# Nanobody substitutions against a Marinimicrobia deaminase

The target is a deaminase from a Marinimicrobia bacterium.

Target sequence: MTEKRNRVSWSEYFMNIAREVATRSTCDRKSVGAVIVRGKTILSTGYNGSIKGVEHCDDVGHEMENDHCVRTIHAEANAIVQAAKHGIRIEESEIYVTASPCYNCFKMIANSGINKIYFGEFYRDENVIELAKLLDIGLTDLSK

Starting nanobody, numbered sequentially along the chain rather than by an antibody scheme: EVQLVESGGGLVQAGGSLRLSCVASGISLEGHALAWYRQPPGNERDWVATIYFDKTKYADSVKGRFTVSRDNAKNTLYLQMNSLEPEDTATYYCWDMDAKIWGQGTLVTVSS

Co-folded model of the target and the binder:
């Protein structure tokens, strides 16, 4: 036996949890999950979905703008809102997202005081990358 | 129609100063991340400076000489360029990172 038990890294661990969170998504076009973490403690989670009390995209179809469904709330935003709803401080924390945050979600993450973003697919928005550099917000690609 | 229009370029001697303006119409610049880029003759467009609310960042080549600012009431982005060098000769463009719109550019020529 030349191999030890293979423990996932903490970043893989939290990204895998974010992927499991994504399985609850109410958007059939793309399932996204987000997990907010400080240290090794999960502070909040969120998945993309309809506003509470409004029909799901699966029931009424998508309303699209710039290749985004605007009828649903993004996973990142839902995780932040859930933390606010429960009075959980998320300043100086990290967020794990199974997708790459769009520009508007990135700004919301930045203004919430989250200072590290781990994302799980190729990041196509150069403006997010440049703004992260301006704001000293870490971006870490965990896509394979 | 949404437009960004730069002005204030021109011919200036080395050591001189210019102030560039970028005026937006059809959108508000408030809350947007904004940048200046420049394209020297025969070269690619290079980043110069970025502003987002009270945070600014500059390319090393212009740090200490150039100042980016904004006036939300006038819907205008500015670039104050001091201690100009011949290497600063370029067409200067403003860029709205939120709206993903370039201006038409204003030419700055610095003679030695």

All structures and binding outcomes here are computed predictions, with no measurements behind them.

## Mutant 1

The binder's Asp98, in CDR3, forms a salt bridge with target Lys107 and both hydrogen-bonds to and rests against target Tyr103. Binder Lys100 only grazes target Asn127. What do Asp98→Glu and Lys100→His do together?

Prediction: The mutant comes out behind the starting design, which remains the current lead. No reliable bound arrangement emerges. Glutamate keeps the charge but may reach too far to suit both partners, although His100 could also be responsible.

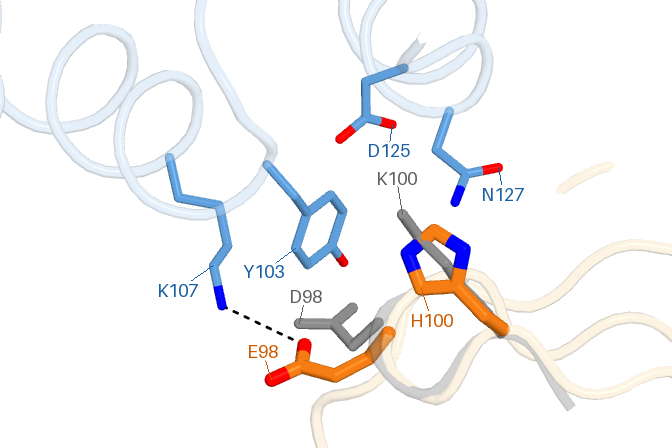
Asp98→Glu and Lys100→His near target Tyr103, Lys107 and Asn127, with old side chains in gray, new ones in orange and target residues in blue. Only one of the repeated predictions is pictured each time, with dashes for its possible hydrogen bonds; only those that persist from model to model count as bonds in the text.

## Mutant 2

In the binder's CDR2, Thr56 just brushes target Leu134. How does Thr56→Ser fare?

Prediction: Predicted binding is essentially unchanged, and the current lead keeps Thr56. Serine makes the same glancing contact, so the missing methyl group probably matters little. Elsewhere, binder Ala33 loses touch with target Leu131.

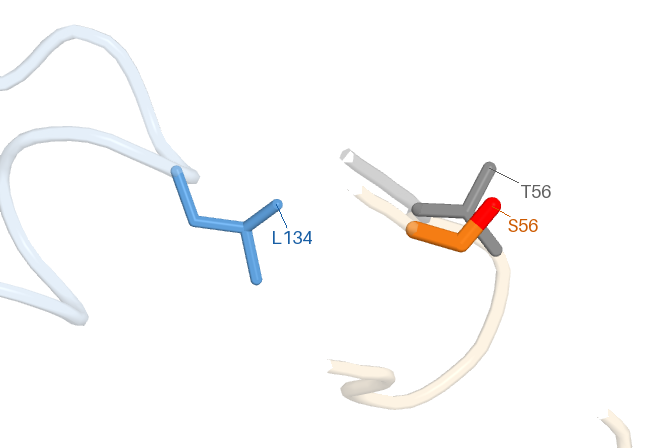
Thr56→Ser beside target Leu134.

## Mutant 3

Binder Lys55, in CDR2, lies against Leu134 and Leu135 on a target helix, while Asp98 engages target Tyr103 and Lys107. What follows from Lys55→Ile with Asp98→Gln?

Prediction: The calculation favors this pair, and it becomes the current lead. The binder shifts, leaving Ile55 against Leu135, while Gln98 retains only the hydrogen bond to Tyr103. Binder Thr50 now touches Leu134 and hydrogen-bonds to its backbone, and binder Lys57 reaches Leu135. Binder Ala33 and Tyr52 part from target Leu131 and Lys107, respectively.

Isoleucine plausibly suits the leucine patch better than a charged lysine, offsetting the lost salt bridge, but neither substitution is tested alone.

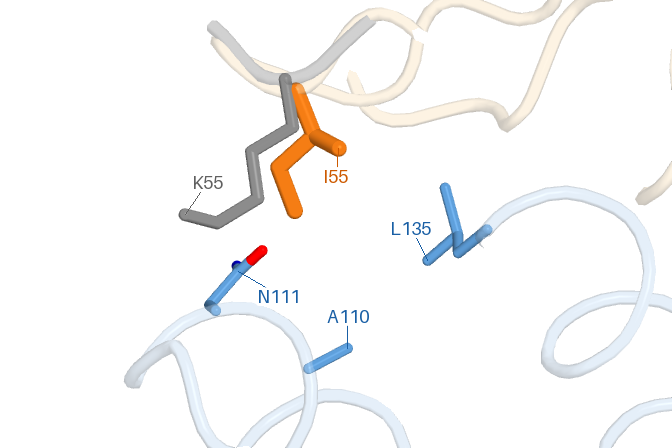
Lys55→Ile near target Ala110, Asn111 and Leu135, with the old binder overlaid on the new pose.

## Mutant 4

The binder's Lys57, in CDR2, now rests on target Leu135, and Gln98 hydrogen-bonds to target Tyr103. What is the effect of Lys57→Asn with Gln98→Asp?

Prediction: Predicted binding is stronger, and both substitutions enter the current lead. Asn57 hydrogen-bonds to the backbone of target Leu134 and contacts both Leu134 and Leu135. Asp98 recovers its packing against Tyr103 and its salt bridge to target Lys107.

The backbone of binder Gly31 also bonds to Lys107, and binder Ala33 and Trp47 meet target Leu131 and Leu134, respectively. In exchange, the binder gives up the hydrogen bonds from Thr50 to Leu134 and from Trp95 to target Glu130, along with Tyr52's contact with Leu131. The restored charge pair likely helps, though its share cannot be separated from that of Asn57.

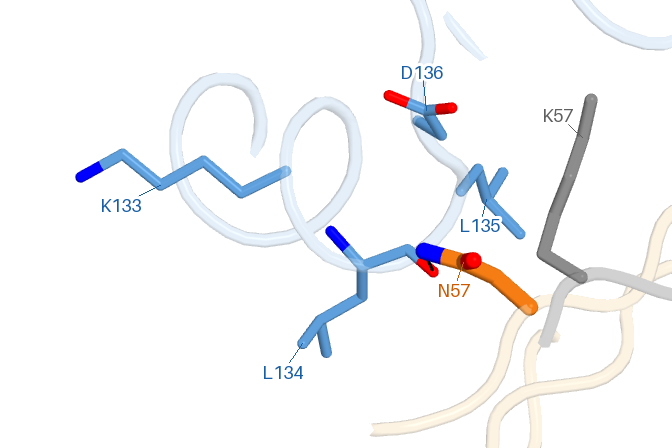
Lys57→Asn beside target Lys133, Leu134, Leu135 and Asp136.

## Mutant 5

Gly31, in the binder's CDR1, hydrogen-bonds through its backbone to target Lys107. What happens with Gly31→Glu?

Prediction: This substitution is disfavored by the calculation, so Gly31 stays. The backbone bond disappears, and Glu31 merely skims Lys107 without forming a salt bridge. Glycine may permit a loop shape that presents the backbone to the lysine, something an opposite charge nearby does not replace.

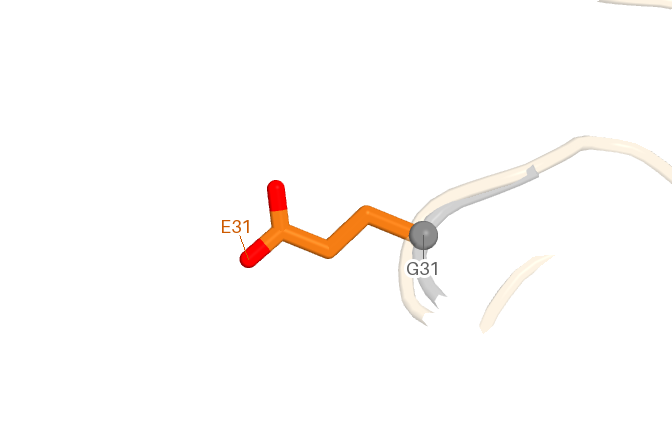
Gly31→Glu, with no target residue near enough to be drawn.

## Mutant 6

Binder Thr50, in CDR2, sits against target Leu134 and Leu135, and Asp98 pairs with target Tyr103 and Lys107. How does Thr50→Ser with Asp98→Arg compare with the current lead?

Prediction: It comes out far behind and is set aside. Its placement on the target is too uncertain for contacts to be read. Arginine would bring a positive charge toward Lys107, a likely source of repulsion, and serine may also offer the leucines less surface.

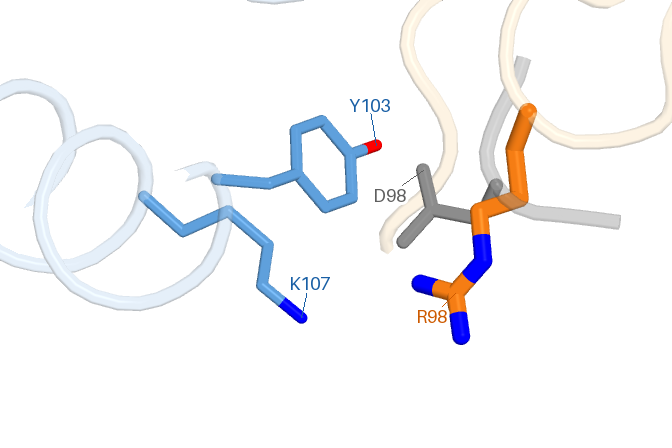
Asp98→Arg near target Tyr103 and Lys107.

## Mutant 7

The binder's Asp98 hydrogen-bonds to target Tyr103 and pairs its charge with target Lys107. What does Asp98→Asn do on its own?

Prediction: Predicted binding is much weaker, and the current lead keeps Asp98. The calculation finds no dependable pose. Asparagine is nearly the same size as aspartate but neutral, which points to the charge as important in this design. Neutral glutamine was accommodated in mutant 3, however, so the cost may depend on the side chain, its neighbors and the pose.

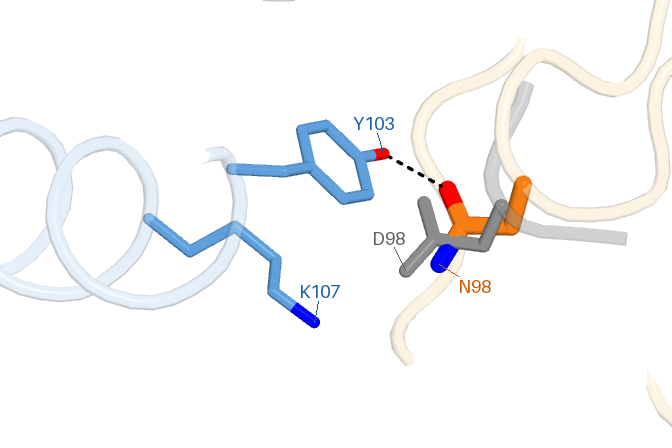
Asp98→Asn beside target Tyr103 and Lys107.

## Mutant 8

Tyr52, in the binder's CDR2, hydrogen-bonds to the backbone of target Lys107 and contacts target Lys107, Ala110, Asn111 and Leu135. Where does Tyr52→Leu leave the design?

Prediction: The mutant comes out ahead and takes over as the current lead. Leu52 touches only Lys107 and Leu135, while the binder's neighboring Phe53 gains a contact with Lys107. A smaller aliphatic side chain may fit more comfortably between the lysine's hydrocarbon stem and the leucine, letting Phe53 settle. Fit can apparently outweigh a hydrogen bond.

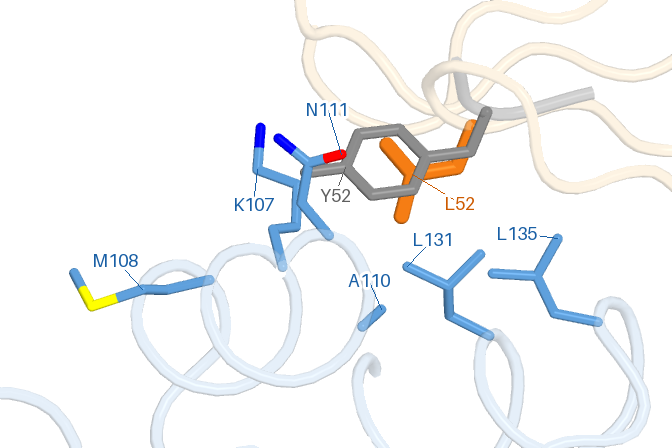
Tyr52→Leu among target Lys107, Ala110, Asn111, Leu131 and Leu135.

## Mutant 9

Binder Leu52 lies against target Lys107 and Leu135. Binder Asn57 contacts target Leu134 and Leu135, bonding to the backbone of the former. What comes of Leu52→Tyr with Asn57→Trp?

Prediction: The calculation strongly disfavors the pair, and neither is kept. Tyr52 touches Lys107 and hydrogen-bonds to target Asn111, while Trp57 preserves the contacts of asparagine. Binder Met97 gains packing and a backbone hydrogen bond with target Asn127, but binder Ala33, Thr50 and Phe53 lose target Leu131, Leu135 and Lys107, respectively. The two bulky rings may together disturb the surrounding fit, and mutant 8 suggests that tyrosine bears part of the cost.

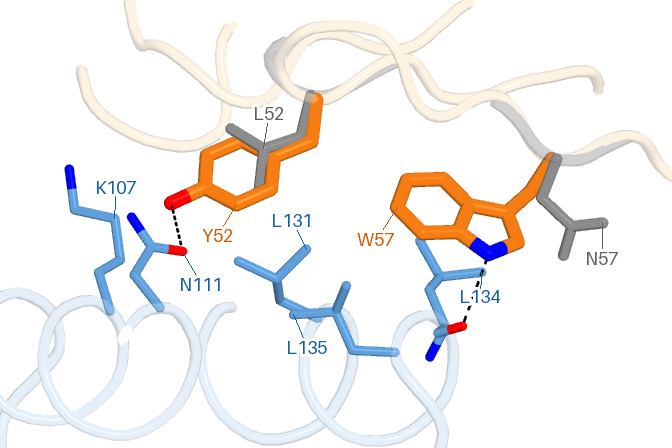
Leu52→Tyr and Asn57→Trp near target Lys107, Asn111, Leu134 and Leu135, with the old binder overlaid on the new pose.

## Mutant 10

Binder Asn57 hydrogen-bonds to the target backbone at Leu134 and leans on Leu134 and Leu135. How does Asn57→His fare?

Prediction: The two designs come out about level, and the current lead retains Asn57. His57 loses the hydrogen bond, keeps both leucine contacts and reaches target Asp136. Either the added contact compensates, or the bond contributes little.

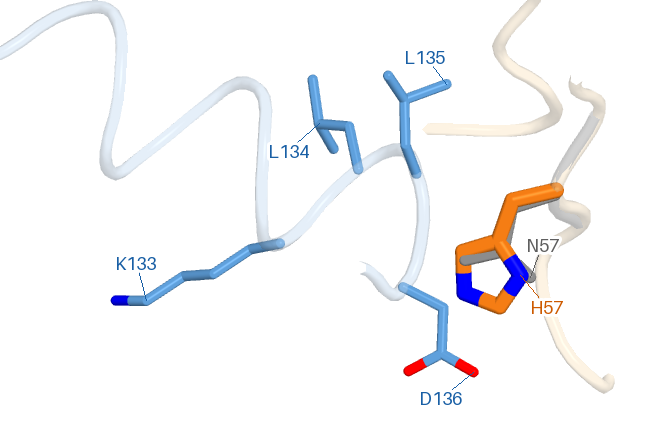
Asn57→His beside target Lys133, Leu134, Leu135 and Asp136.

## Mutant 11

Besides its polar links to target Tyr103 and Lys107, binder Asp98 presses against Tyr103. What is the result of Asp98→Met?

Prediction: Predicted binding is weaker, so the current lead stands. Met98 still lies against Tyr103 but forms neither polar link, and the backbone of binder Ala33 picks up a hydrogen bond to that tyrosine. These contacts may partly make up for the lost charge, which could explain why methionine costs less than asparagine.

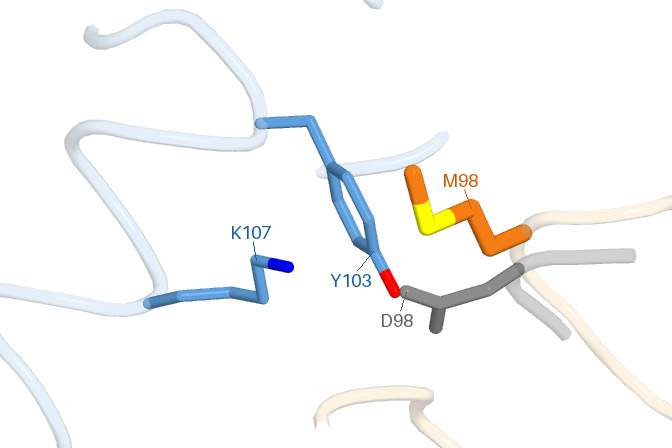
Asp98→Met near target Tyr103 and Lys107.

## Mutant 12

Ala33, in the binder's CDR1, touches target Leu131, while Asp98 holds target Tyr103 and Lys107. What do Ala33→Tyr and Asp98→Glu do together?

Prediction: This mutant falls far behind and is dropped, with no trustworthy pose to inspect. Tyrosine may be too large for the space beside Leu131. Glu98 also appeared in the disfavored mutant 1, but it has a partner substitution both times, so its own effect is unresolved.

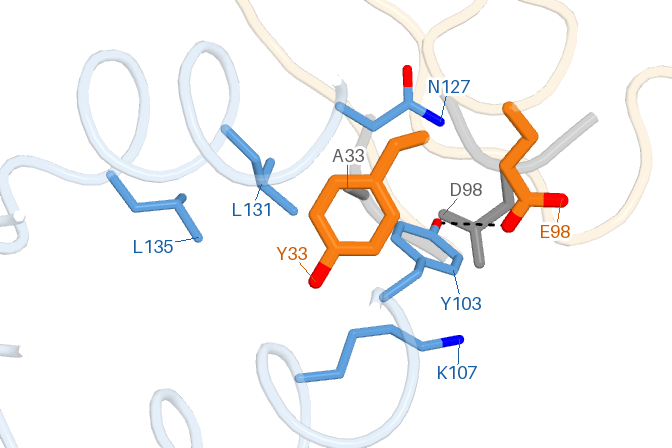
Ala33→Tyr and Asp98→Glu near target Tyr103, Lys107, Asn127 and Leu131.

## Mutant 13

Binder Leu52 contacts target Lys107 and Leu135, and Asp98 bonds with target Tyr103 and Lys107. How does the design respond to Leu52→Phe with Asp98→Phe?

Prediction: Much weaker binding is predicted, leaving the current lead in place. Phe52 keeps the leucine's contacts and adds target Phe106 and Leu131, whereas Phe98 simply rests against Tyr103. The wider nonpolar contact apparently fails to repay the lost salt bridge and hydrogen bond, and a ring at position 52 may carry a cost of its own.

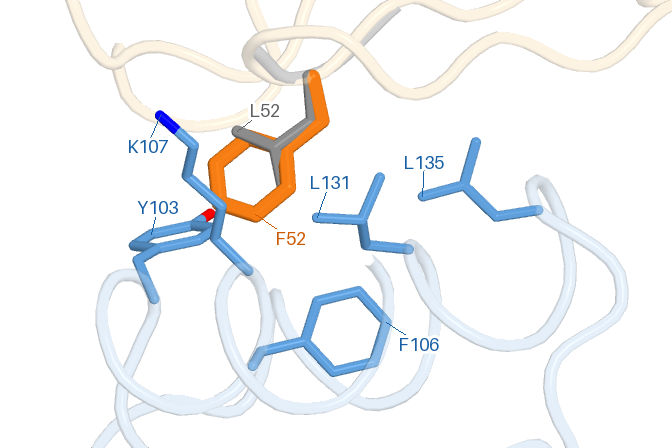
Leu52→Phe among target Phe106, Lys107, Leu131 and Leu135, with the old binder overlaid on the new pose.

## Mutant 14

In the current lead, Ile55 nestles against target Ala110 and Leu135. Binder Asn57 touches target Leu134 and Leu135 and bonds to the Leu134 backbone. What follows from Ile55→Ala with Asn57→Ile?

Prediction: The pair is heavily disfavored by the calculation and is not carried forward. The binder cannot be placed with confidence, so contacts offer no explanation. Alanine would cover less of the nonpolar patch, and branched isoleucine may fit poorly where asparagine and histidine are accepted.

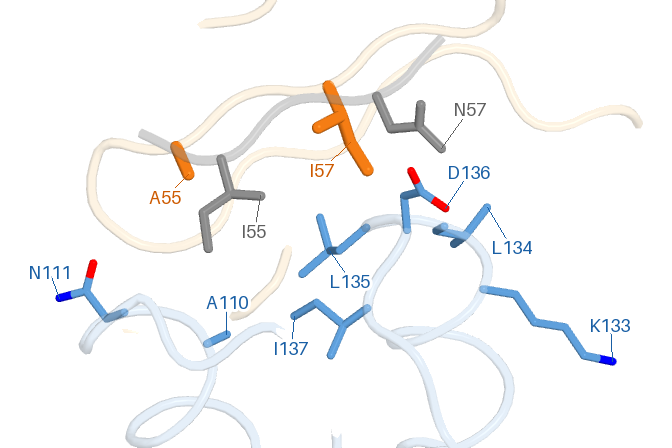
Ile55→Ala and Asn57→Ile near target Ala110, Leu134, Leu135 and Asp136.

## Mutant 15

Binder Ile55 meets target Ala110 and Leu135, while Asp98 links to target Tyr103 and Lys107. What is the effect of Ile55→Val with Asp98→Ala?

Prediction: Predicted binding is far weaker, and the current lead is unchanged. Val55 keeps Leu135 but no longer reaches Ala110. Ala98 touches Tyr103 without the hydrogen bond or the salt bridge to Lys107. The single substitutions at position 98 make that loss a likely contributor, and the shorter valine may add to it.

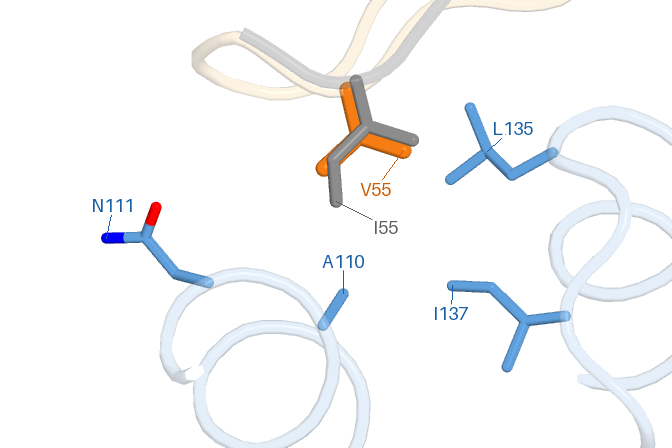
Ile55→Val near target Ala110, Asn111, Leu135 and Ile137.

## The final design

The best design overall is mutant 8, which differs from the start by Tyr52→Leu, Lys55→Ile and Lys57→Asn, all in CDR2. It comes out far ahead of the starting nanobody in the prediction, and its interface is modelled with confidence.

Final sequence: EVQLVESGGGLVQAGGSLRLSCVASGISLEGHALAWYRQPPGNERDWVATILFDITNYADSVKGRFTVSRDNAKNTLYLQMNSLEPEDTATYYCWDMDAKIWGQGTLVTVSS

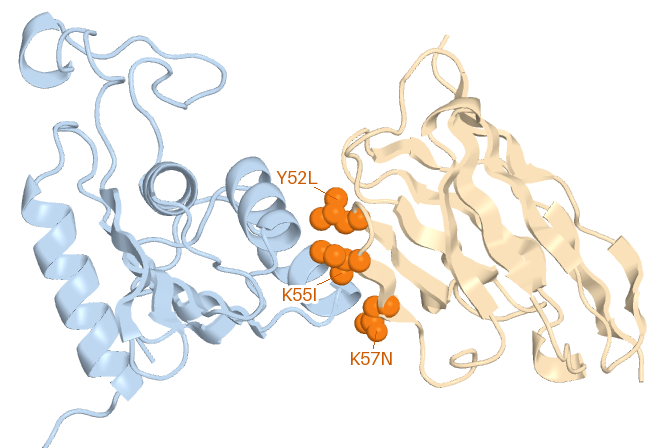
The final complex, with the target in pale blue, the binder in pale orange and the side chains that differ from the start as orange spheres.

## What this target wants from a binder

At target Tyr103 and Lys107, the predictions favor aspartate at binder position 98, where one short side chain supplies packing, a hydrogen bond and a salt bridge. Every mutant that replaces it is disfavored, except the one pairing glutamine with Lys55→Ile. Binder Gly31, whose backbone also bonds to Lys107, is preferred over glutamate.

Across the target's nonpolar patch of Ala110, Leu131, Leu134 and Leu135, the predictions favor designs with aliphatic side chains in CDR2: leucine at 52, supported by a single substitution, and isoleucine at 55, supported only in combination. Position 57 accepts a medium-sized polar residue, with asparagine and histidine about equal. Binder Ala33, Thr50, Met97 and framework Trp47 complete the cover of the leucines, while Phe53 lies against target Lys107 and Asn111.

The calculations argue against removing or reversing the charge at 98 and against restoring tyrosine at 52. With less certainty, because the substitutions come in pairs, they also discourage a large ring at 33, tryptophan or isoleucine at 57, and a shorter side chain at 55.